The target is the hydrogenase maturation factor HypA from Alphaproteobacteria: MHELTICANLIELLDGERRRRGFRTVKRLRLEIGRFSCLDPEALRFAFEISSRDTFLHAAALEIERPPGRATCLDCGAAVEVESRLDACPHCGGVRLDPTGGDRMRLIEMEVR

The starting nanobody, numbered sequentially rather than by an antibody scheme, is: QVQLQESGGGLVQAGGSLRLSCAASGNISGITSIGWYRQAPGKEREFVAAISSNGYTMYADSVKGRFTISRDNAKNTVYLQMNSLKPEDTAVYYCASAREPYWGQGTQVTVSS

Here is the predicted structure of the unmutated complex.
């Protein structure tokens, strides 16, 4: 899925919210992109800048949070947080991590005017 | 504020190539993302390609593999190399900053069959 397609879908979703709630513009948009997500936050920011240009989202401040990847270590059983799928378990040093979270993009918050 | 001027359009046979230039002037510190857009007669303006200040590029699906966007920071110029041109690429081409609502006069590209 391309970042431009992701942003187009997001804008369409938010336009539906605009019509339902009656706000005119968005001041700030806060997204979460987990560290296990395959999305590059800077590429997504660039795509958003392009896609939002002539929309009600023009000039919205885009904030991106990067929560850690969550996993269960298959060697020691610990629930752990890591920055990369390639990290070793911080508890035991094992390399077999089973992802349990931190792999999604989602909208956290929208401030409207 | 960045001022942008398009040039390089012309008449070319199908299968041919053109290179468009987008020269930036004015307050160019903190140069933002620059995009190329096009508008064919009777159609809405559509996105073609964009390049970010840190070198990310994005392309509309209709031009991928045929068009290449690039940036010469020493000349403050963004280029759109258009290869394998088709009659459907006939349009007025505009460059614009992704964050500014302004449009220039554009440059005409006409591709004959």

All structures and effects described here are computed predictions, not measurements.

## Trial 1

With Ser33→Arg/Tyr59→Ser/Tyr102→Trp, the nanobody's predicted association with HypA deteriorates sharply. In the starting design, binder Ser33 rests against target Phe46 and hydrogen-bonds to target Glu49. Binder Tyr59 grazes target Leu4, while the backbone of binder Tyr102 bonds to target Arg53. The variant cannot be placed reliably. Arginine could pair with Glu49 but may be too long for serine's space.

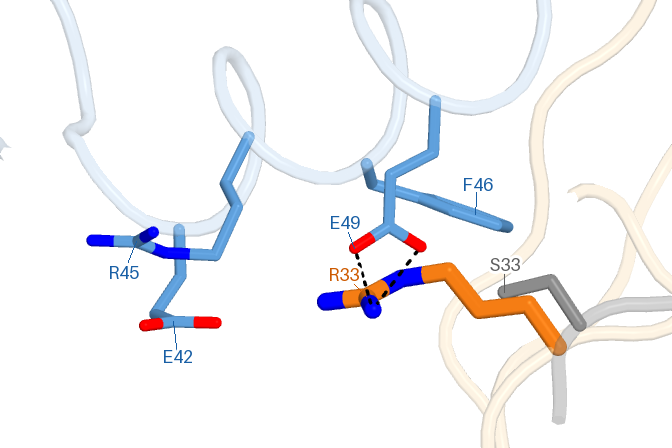
Binder Ser33→Arg near target Phe46 and Glu49, with the old side chain gray, the new one orange and target residues blue. Here and below, any dashes link polar atoms that lie close in one sampled model; the text counts only contacts that most of the models share.

## Trial 2

Ile51→Leu/Met58→Ile/Ser97→Asp shifts predicted binding unfavorably. Binder Ile51 only brushes target Phe46, but binder Met58 spans the target's nonpolar Leu4, Phe46 and Ala47, and the backbone of binder Ser97 bonds to target Arg53. No dependable pose emerges. Branched isoleucine may fit this surface less well than flexible methionine, although the substitutions cannot be judged separately.

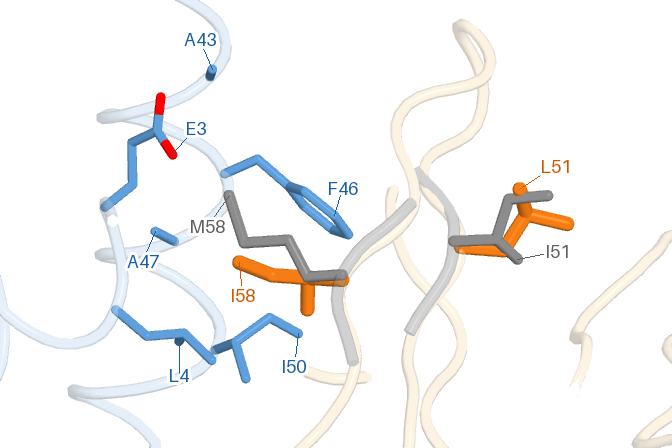
Binder Met58→Ile and Ile51→Leu, with target Leu4, Phe46, Ala47 and Ile50.

## Trial 3

The predicted change in binding for Ser52→Trp/Met58→Leu is a large decrease. Both original binder residues lie against target Phe46, and the variant's position is uncertain. Tryptophan may simply be too large to sit between the binder's CDR2 loop and that ring.

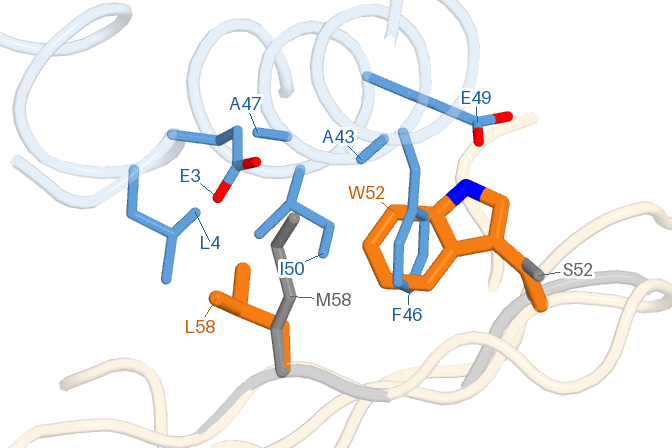
Binder Ser52→Trp and Met58→Leu overlaid on the earlier pose, near target Leu4, Phe46 and Ile50.

## Trial 4

If Ala50→Lys/Ser52→Ala/Ala98→Val is made, binding is expected to be much poorer. Binder Ala50 nestles against target Phe46 and Ile50, binder Ser52 against target Phe46, and binder Ala98 against target Glu49. The new complex is too uncertain to interpret. Lysine is a plausible culprit, bringing length and charge to a nonpolar contact.

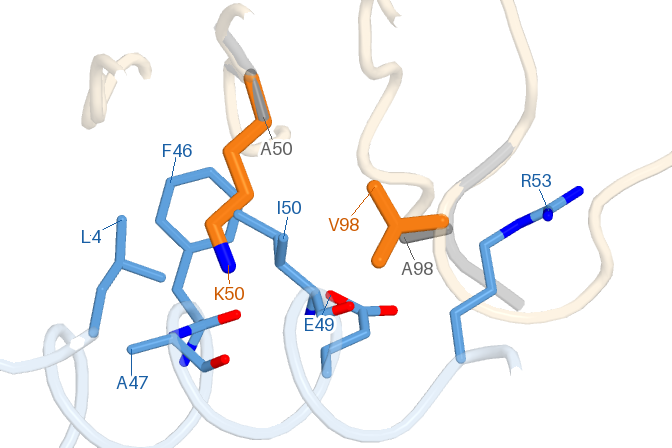
Binder Ala50→Lys and Ala98→Val overlaid on the earlier pose, near target Phe46, Glu49 and Ile50.

## Trial 5

When Thr57→Ile/Ala98→Leu is introduced, predicted binding improves. Binder position 57 skims target Phe46 before and after, whereas binder Leu98 keeps alanine's contact with target Glu49 and also reaches Phe46. Binder Tyr37 now meets target Arg53 and hydrogen-bonds to the backbone of target Ile50, and binder Met58 extends to target Ala43. Binder Ser33 loses its hold on target Phe46 and its bond to Glu49.

Leucine's added coverage of the aromatic ring is a likely source of the gain, though it is not tested alone. Both substitutions are carried forward.

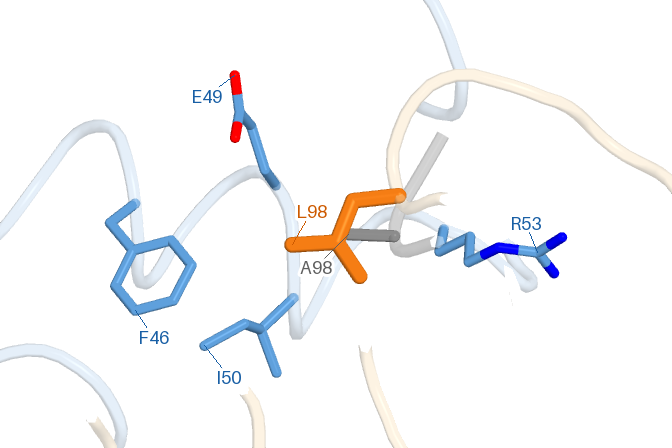
Binder Ala98→Leu among target Phe46, Glu49, Ile50 and Arg53.

## Trial 6

Of the best design so far and its Ala50→Phe/Ile51→Gly/Tyr102→Asp variant, the former is predicted to bind much better. The variant has no trustworthy pose. Phenylalanine may overfill the space binder Ala50 occupies against target Phe46 and Ile50, as lysine may have done. Glycine could also loosen CDR2, and the fate of binder residue 102's backbone bond to target Arg53 is unknown.

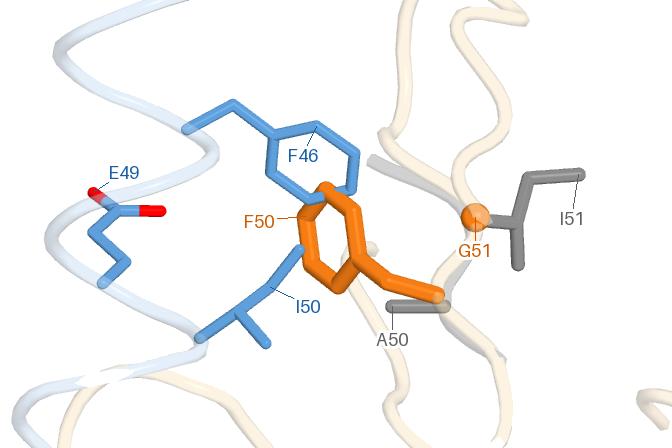
Binder Ala50→Phe and Ile51→Gly overlaid on the earlier pose, near target Phe46 and Ile50.

## Trial 7

With Ser33→Arg/Ser52→Val/Ser97→Glu, the modelled association weakens greatly. The binder's serines lie, respectively, near target Glu49, against target Phe46 and backbone-bonded to target Arg53. All become larger, and no clear arrangement is found. Crowding may outweigh the charge pairing that arginine and glutamate could offer.

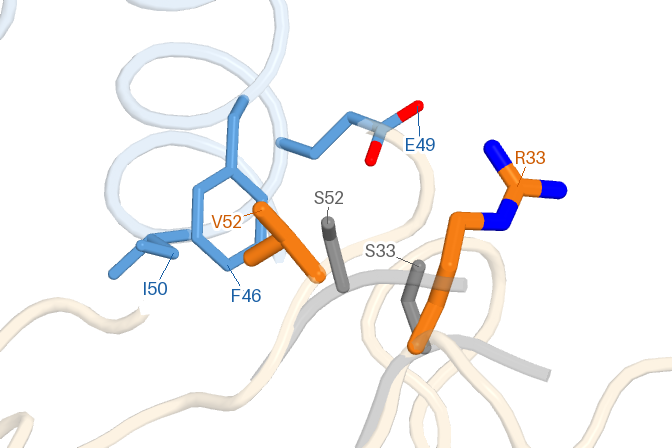
Binder Ser33→Arg and Ser52→Val overlaid on the earlier pose, near target Phe46 and Glu49.

## Trial 8

Placed in the best design so far, Tyr56→Phe/Met58→Gly moves predicted binding downward. Binder Phe56 retains tyrosine's contacts with target Glu42, Ala43 and Phe46 but lacks the hydroxyl to bond to target Asp40. Binder Met58 covers target Leu4, Ala43, Phe46, Ala47 and Ile50, whereas glycine scarcely reaches Phe46. Uncovering this nonpolar patch is probably the greater cost.

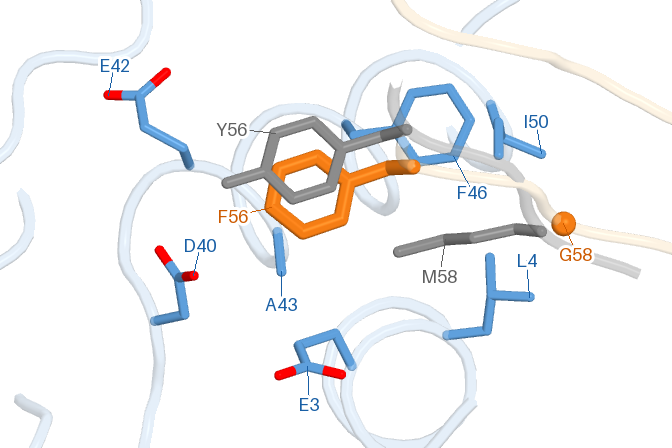
Binder Tyr56→Phe and Met58→Gly, with target Leu4, Asp40, Ala43 and Phe46.

## Trial 9

For Tyr56→Phe/Tyr59→Trp/Arg99→Tyr, the computed effect on binding is a decrease. Binder Phe56 now holds only target Phe46, and binder position 59 stays marginal to target Leu4. Binder Tyr99 trades arginine's faint contact with target His58 for a hydrogen bond and close contact with target Glu49, while binder Pro101 leaves His58. The new bond apparently does not repay the losses.

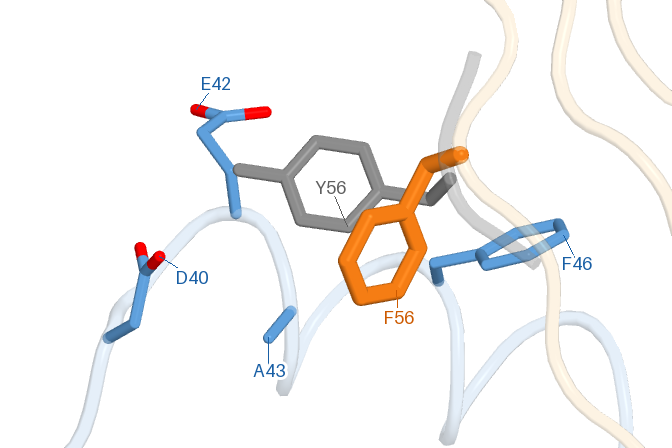
Binder Tyr56→Phe, with target Asp40, Glu42, Ala43 and Phe46.

## Trial 10

If Ile57→Pro is made, binding is predicted to be comparable. Either residue merely grazes target Phe46, which may explain the tolerance. Elsewhere, gains and losses seem to balance. Binder Leu98 reaches target Ile50, and the backbone of binder Arg99 bonds to target His58. Binder Tyr56 releases target Asp40 and Glu42, and binder Pro101 releases target His58. Ile57 is retained.

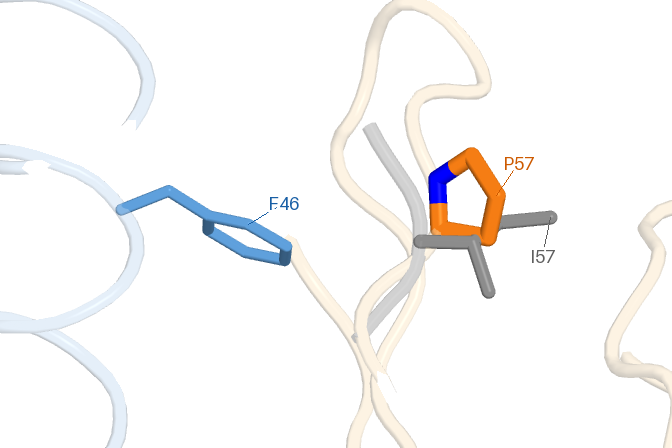
Binder Ile57→Pro beside target Phe46.

## Trial 11

When Ile57→Arg/Ala96→Phe is introduced, modelled binding declines. Binder position 57 remains peripheral. Binder Phe96 leans on target Arg53, which alanine hardly reaches, and binder Leu98 gains target Ile50. However, binder Tyr37 and Tyr102 lose their hydrogen bonds to target Ile50 and Arg53, respectively, and binder Pro101 leaves target His58. The added ring may disturb its neighbors.

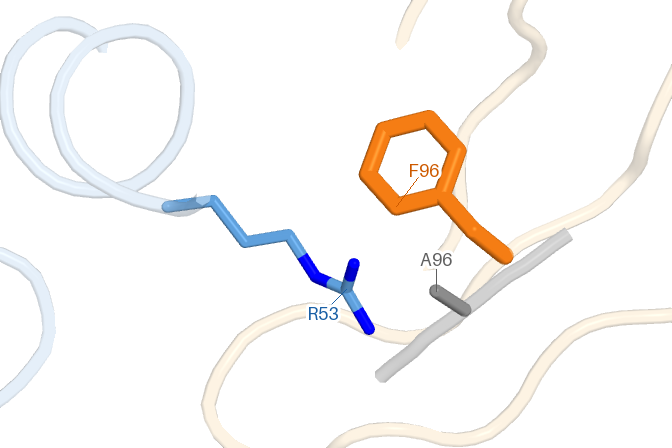
Binder Ala96→Phe beside target Arg53.

## Trial 12

Between the best design so far and the Met58→Leu/Ala96→Glu/Glu100→Thr variant, the prediction strongly favors the former. Binder Leu58 keeps most of methionine's contacts but misses target Ala43. Binder Glu96 forms a salt bridge with target Arg53, and binder Tyr56 settles against target Asp40.

Yet Arg53 loses its bonds to the binder backbone at positions 97 and 100, and binder Tyr37 disengages from both target Ile50 and Arg53. A salt bridge seems a poor exchange for this network.

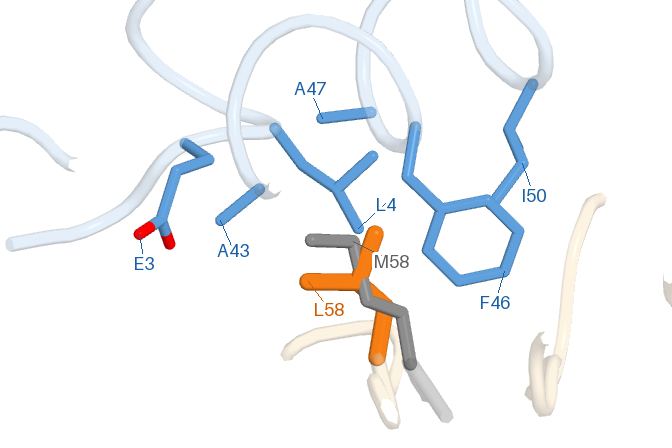
Binder Met58→Leu, with target Leu4, Ala43, Phe46, Ala47 and Ile50.

## Trial 13

With Met58→Asp, the predicted association deteriorates markedly, and no reliable pose remains. This lone substitution shows that binder position 58 matters. A short, charged side chain presumably cannot cover the patch formed by target Leu4, Ala43, Phe46, Ala47 and Ile50, and burying it would cost favorable contacts with water.

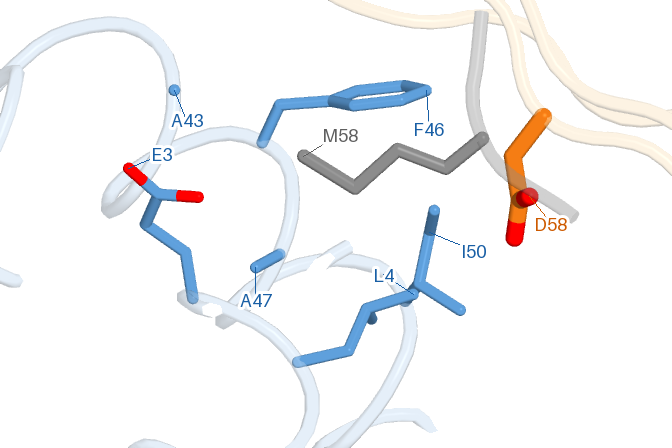
Binder Met58→Asp, with target Leu4, Ala43, Phe46, Ala47 and Ile50.

## Trial 14

Tyr102→Phe leaves predicted binding about where it was. The hydrogen bond to target Arg53 comes from the binder's backbone and survives the substitution, so the hydroxyl appears dispensable. Tyr102 stays in the best design so far.

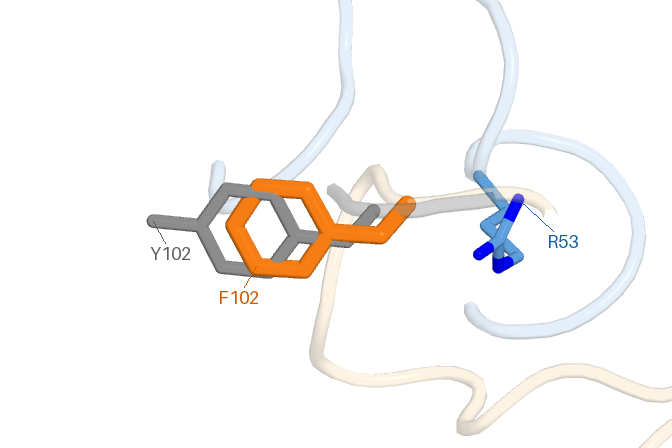
Binder Tyr102→Phe beside target Arg53.

## Trial 15

The computed change in binding for Ser52→Phe is a steep drop. Binder Ser52 fits against target Phe46, but with phenylalanine the complex cannot be modelled convincingly. The likely problem is too little room for a ring. Variants containing tryptophan, valine and even alanine here also fare badly, though alongside other substitutions, so serine's hydroxyl may matter as well as its size.

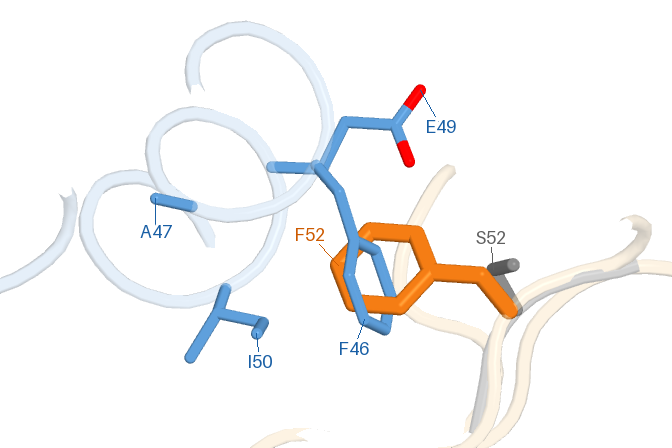
Binder Ser52→Phe overlaid on the earlier pose, near target Phe46, Ala47, Glu49 and Ile50.

## Trial 16

If Tyr56→Trp/Pro101→Ser is made, binding is expected to be similar. Binder Trp56 keeps target Ala43 and Phe46, loses Glu42, and rests against Asp40 instead of hydrogen-bonding to it. Binder Ser101 only skirts target Arg53 and His58, loosening proline's contact with the latter, while binder Arg45 gains a salt bridge to target Asp54. These changes may offset one another, and neither substitution is kept.

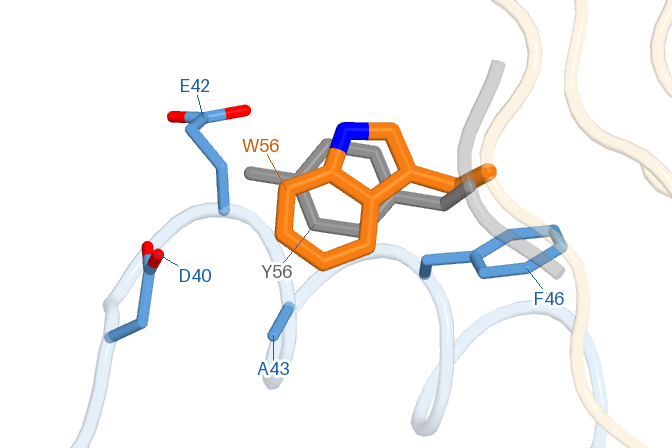
Binder Tyr56→Trp, with target Asp40, Glu42, Ala43 and Phe46.

## Trial 17

When Tyr56→Met is introduced into the best design so far, predicted binding improves. Binder Met56 preserves the contacts with target Glu42, Ala43 and Phe46 while giving up the hydrogen bond to Asp40, which is evidently not essential. The contacts alone do not explain the gain, but a flexible chain may follow the helix surface better than a rigid ring. Met56 is carried forward.

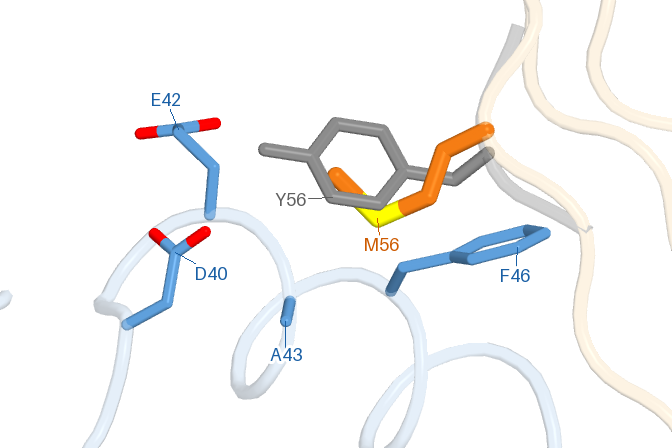
Binder Tyr56→Met, with target Asp40, Glu42, Ala43 and Phe46.

## Trial 18

Of the best design so far and its Arg99→Asn variant, the former is by far the better predicted binder. Binder Arg99 lightly touches target Glu49 and His58. Asparagine only brushes target Ile50, and binder Pro101 loses target His58, as it does in the Tyr99 variant. Such modest contacts hardly account for the large effect. Arginine may help position CDR3 or complement Glu49's negative charge.

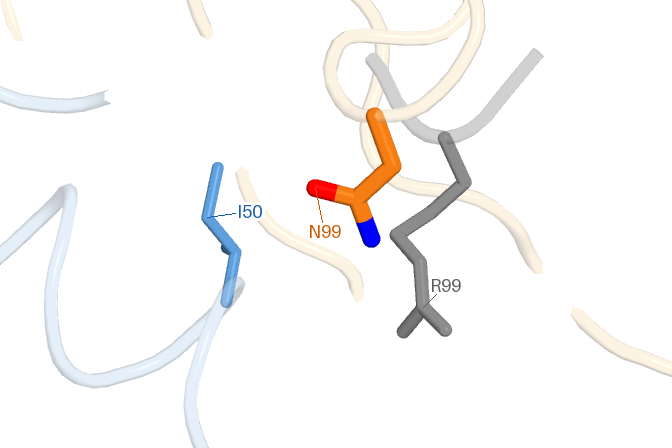
Binder Arg99→Asn near target Ile50, with the old binder overlaid on the new pose.

## Trial 19

With Ser33→Asn/Glu100→Pro/Pro101→Gly, the predicted association strengthens. Where serine only grazes target Glu49, binder Asn33 hydrogen-bonds to it and lies against target Phe46. Binder Pro100 gives up the backbone bond to target Arg53, and binder Gly101 trades proline's contact with target His58 for a faint one with Arg53.

Meanwhile, binder Arg99 settles against target Glu49 and bonds to target Ser52, and binder Arg45 forms a salt bridge with target Asp54. Moving the proline and adding glycine may reshape CDR3 to seat Arg99, but the credit cannot be divided. All three substitutions are kept.

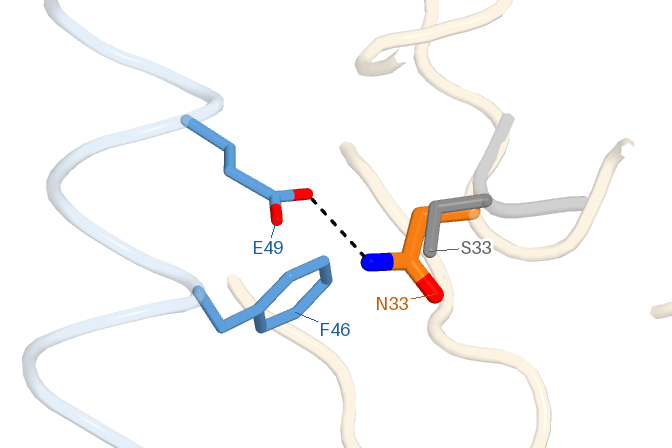
Binder Ser33→Asn beside target Phe46 and Glu49.

## What HypA asks of a binder

The variant from trial 19 is the best overall, with a confidently modelled interface and much better predicted binding than the starting design. It carries Ser33→Asn/Tyr56→Met/Thr57→Ile/Ala98→Leu/Glu100→Pro/Pro101→Gly.

Its sequence is: QVQLQESGGGLVQAGGSLRLSCAASGNISGITNIGWYRQAPGKEREFVAAISSNGMIMYADSVKGRFTISRDNAKNTVYLQMNSLKPEDTAVYYCASLRPGYWGQGTQVTVSS

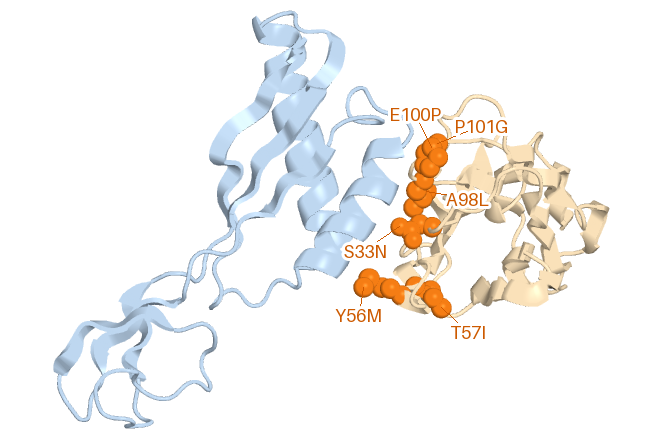
The whole final complex, with the target pale blue, the binder pale orange and side chains that differ from the start as orange spheres.

The predictions favor close nonpolar coverage of target Phe46 and its neighbors Leu4, Ala43, Ala47 and Ile50. The binder supplies flexible methionines at 56 and 58, leucine at 98 and framework Phe47, with small residues, Ala50 and Ser52, where space appears tight.

Around this patch they favor well-placed polar partners. Binder Asn33 bonds to target Glu49, and binder Arg99 reaches target Ser52 and the backbone of target Leu57, His58 and Ala60. Target Arg53 is held by the binder backbone at 97 and 102 and flanked by binder Tyr37, Leu98 and Trp103, while binder Arg45 pairs with target Asp54.

The clearest substitutions to avoid in the binder, each tested alone, are phenylalanine at 52, aspartate at 58 and asparagine at 99. Combined substitutions also argue against arginine at 33, bulk at 50 and larger residues at 96 or 97. Near target Arg53, the predictions favor preserving the surrounding hydrogen-bond network over adding a new contact at its expense.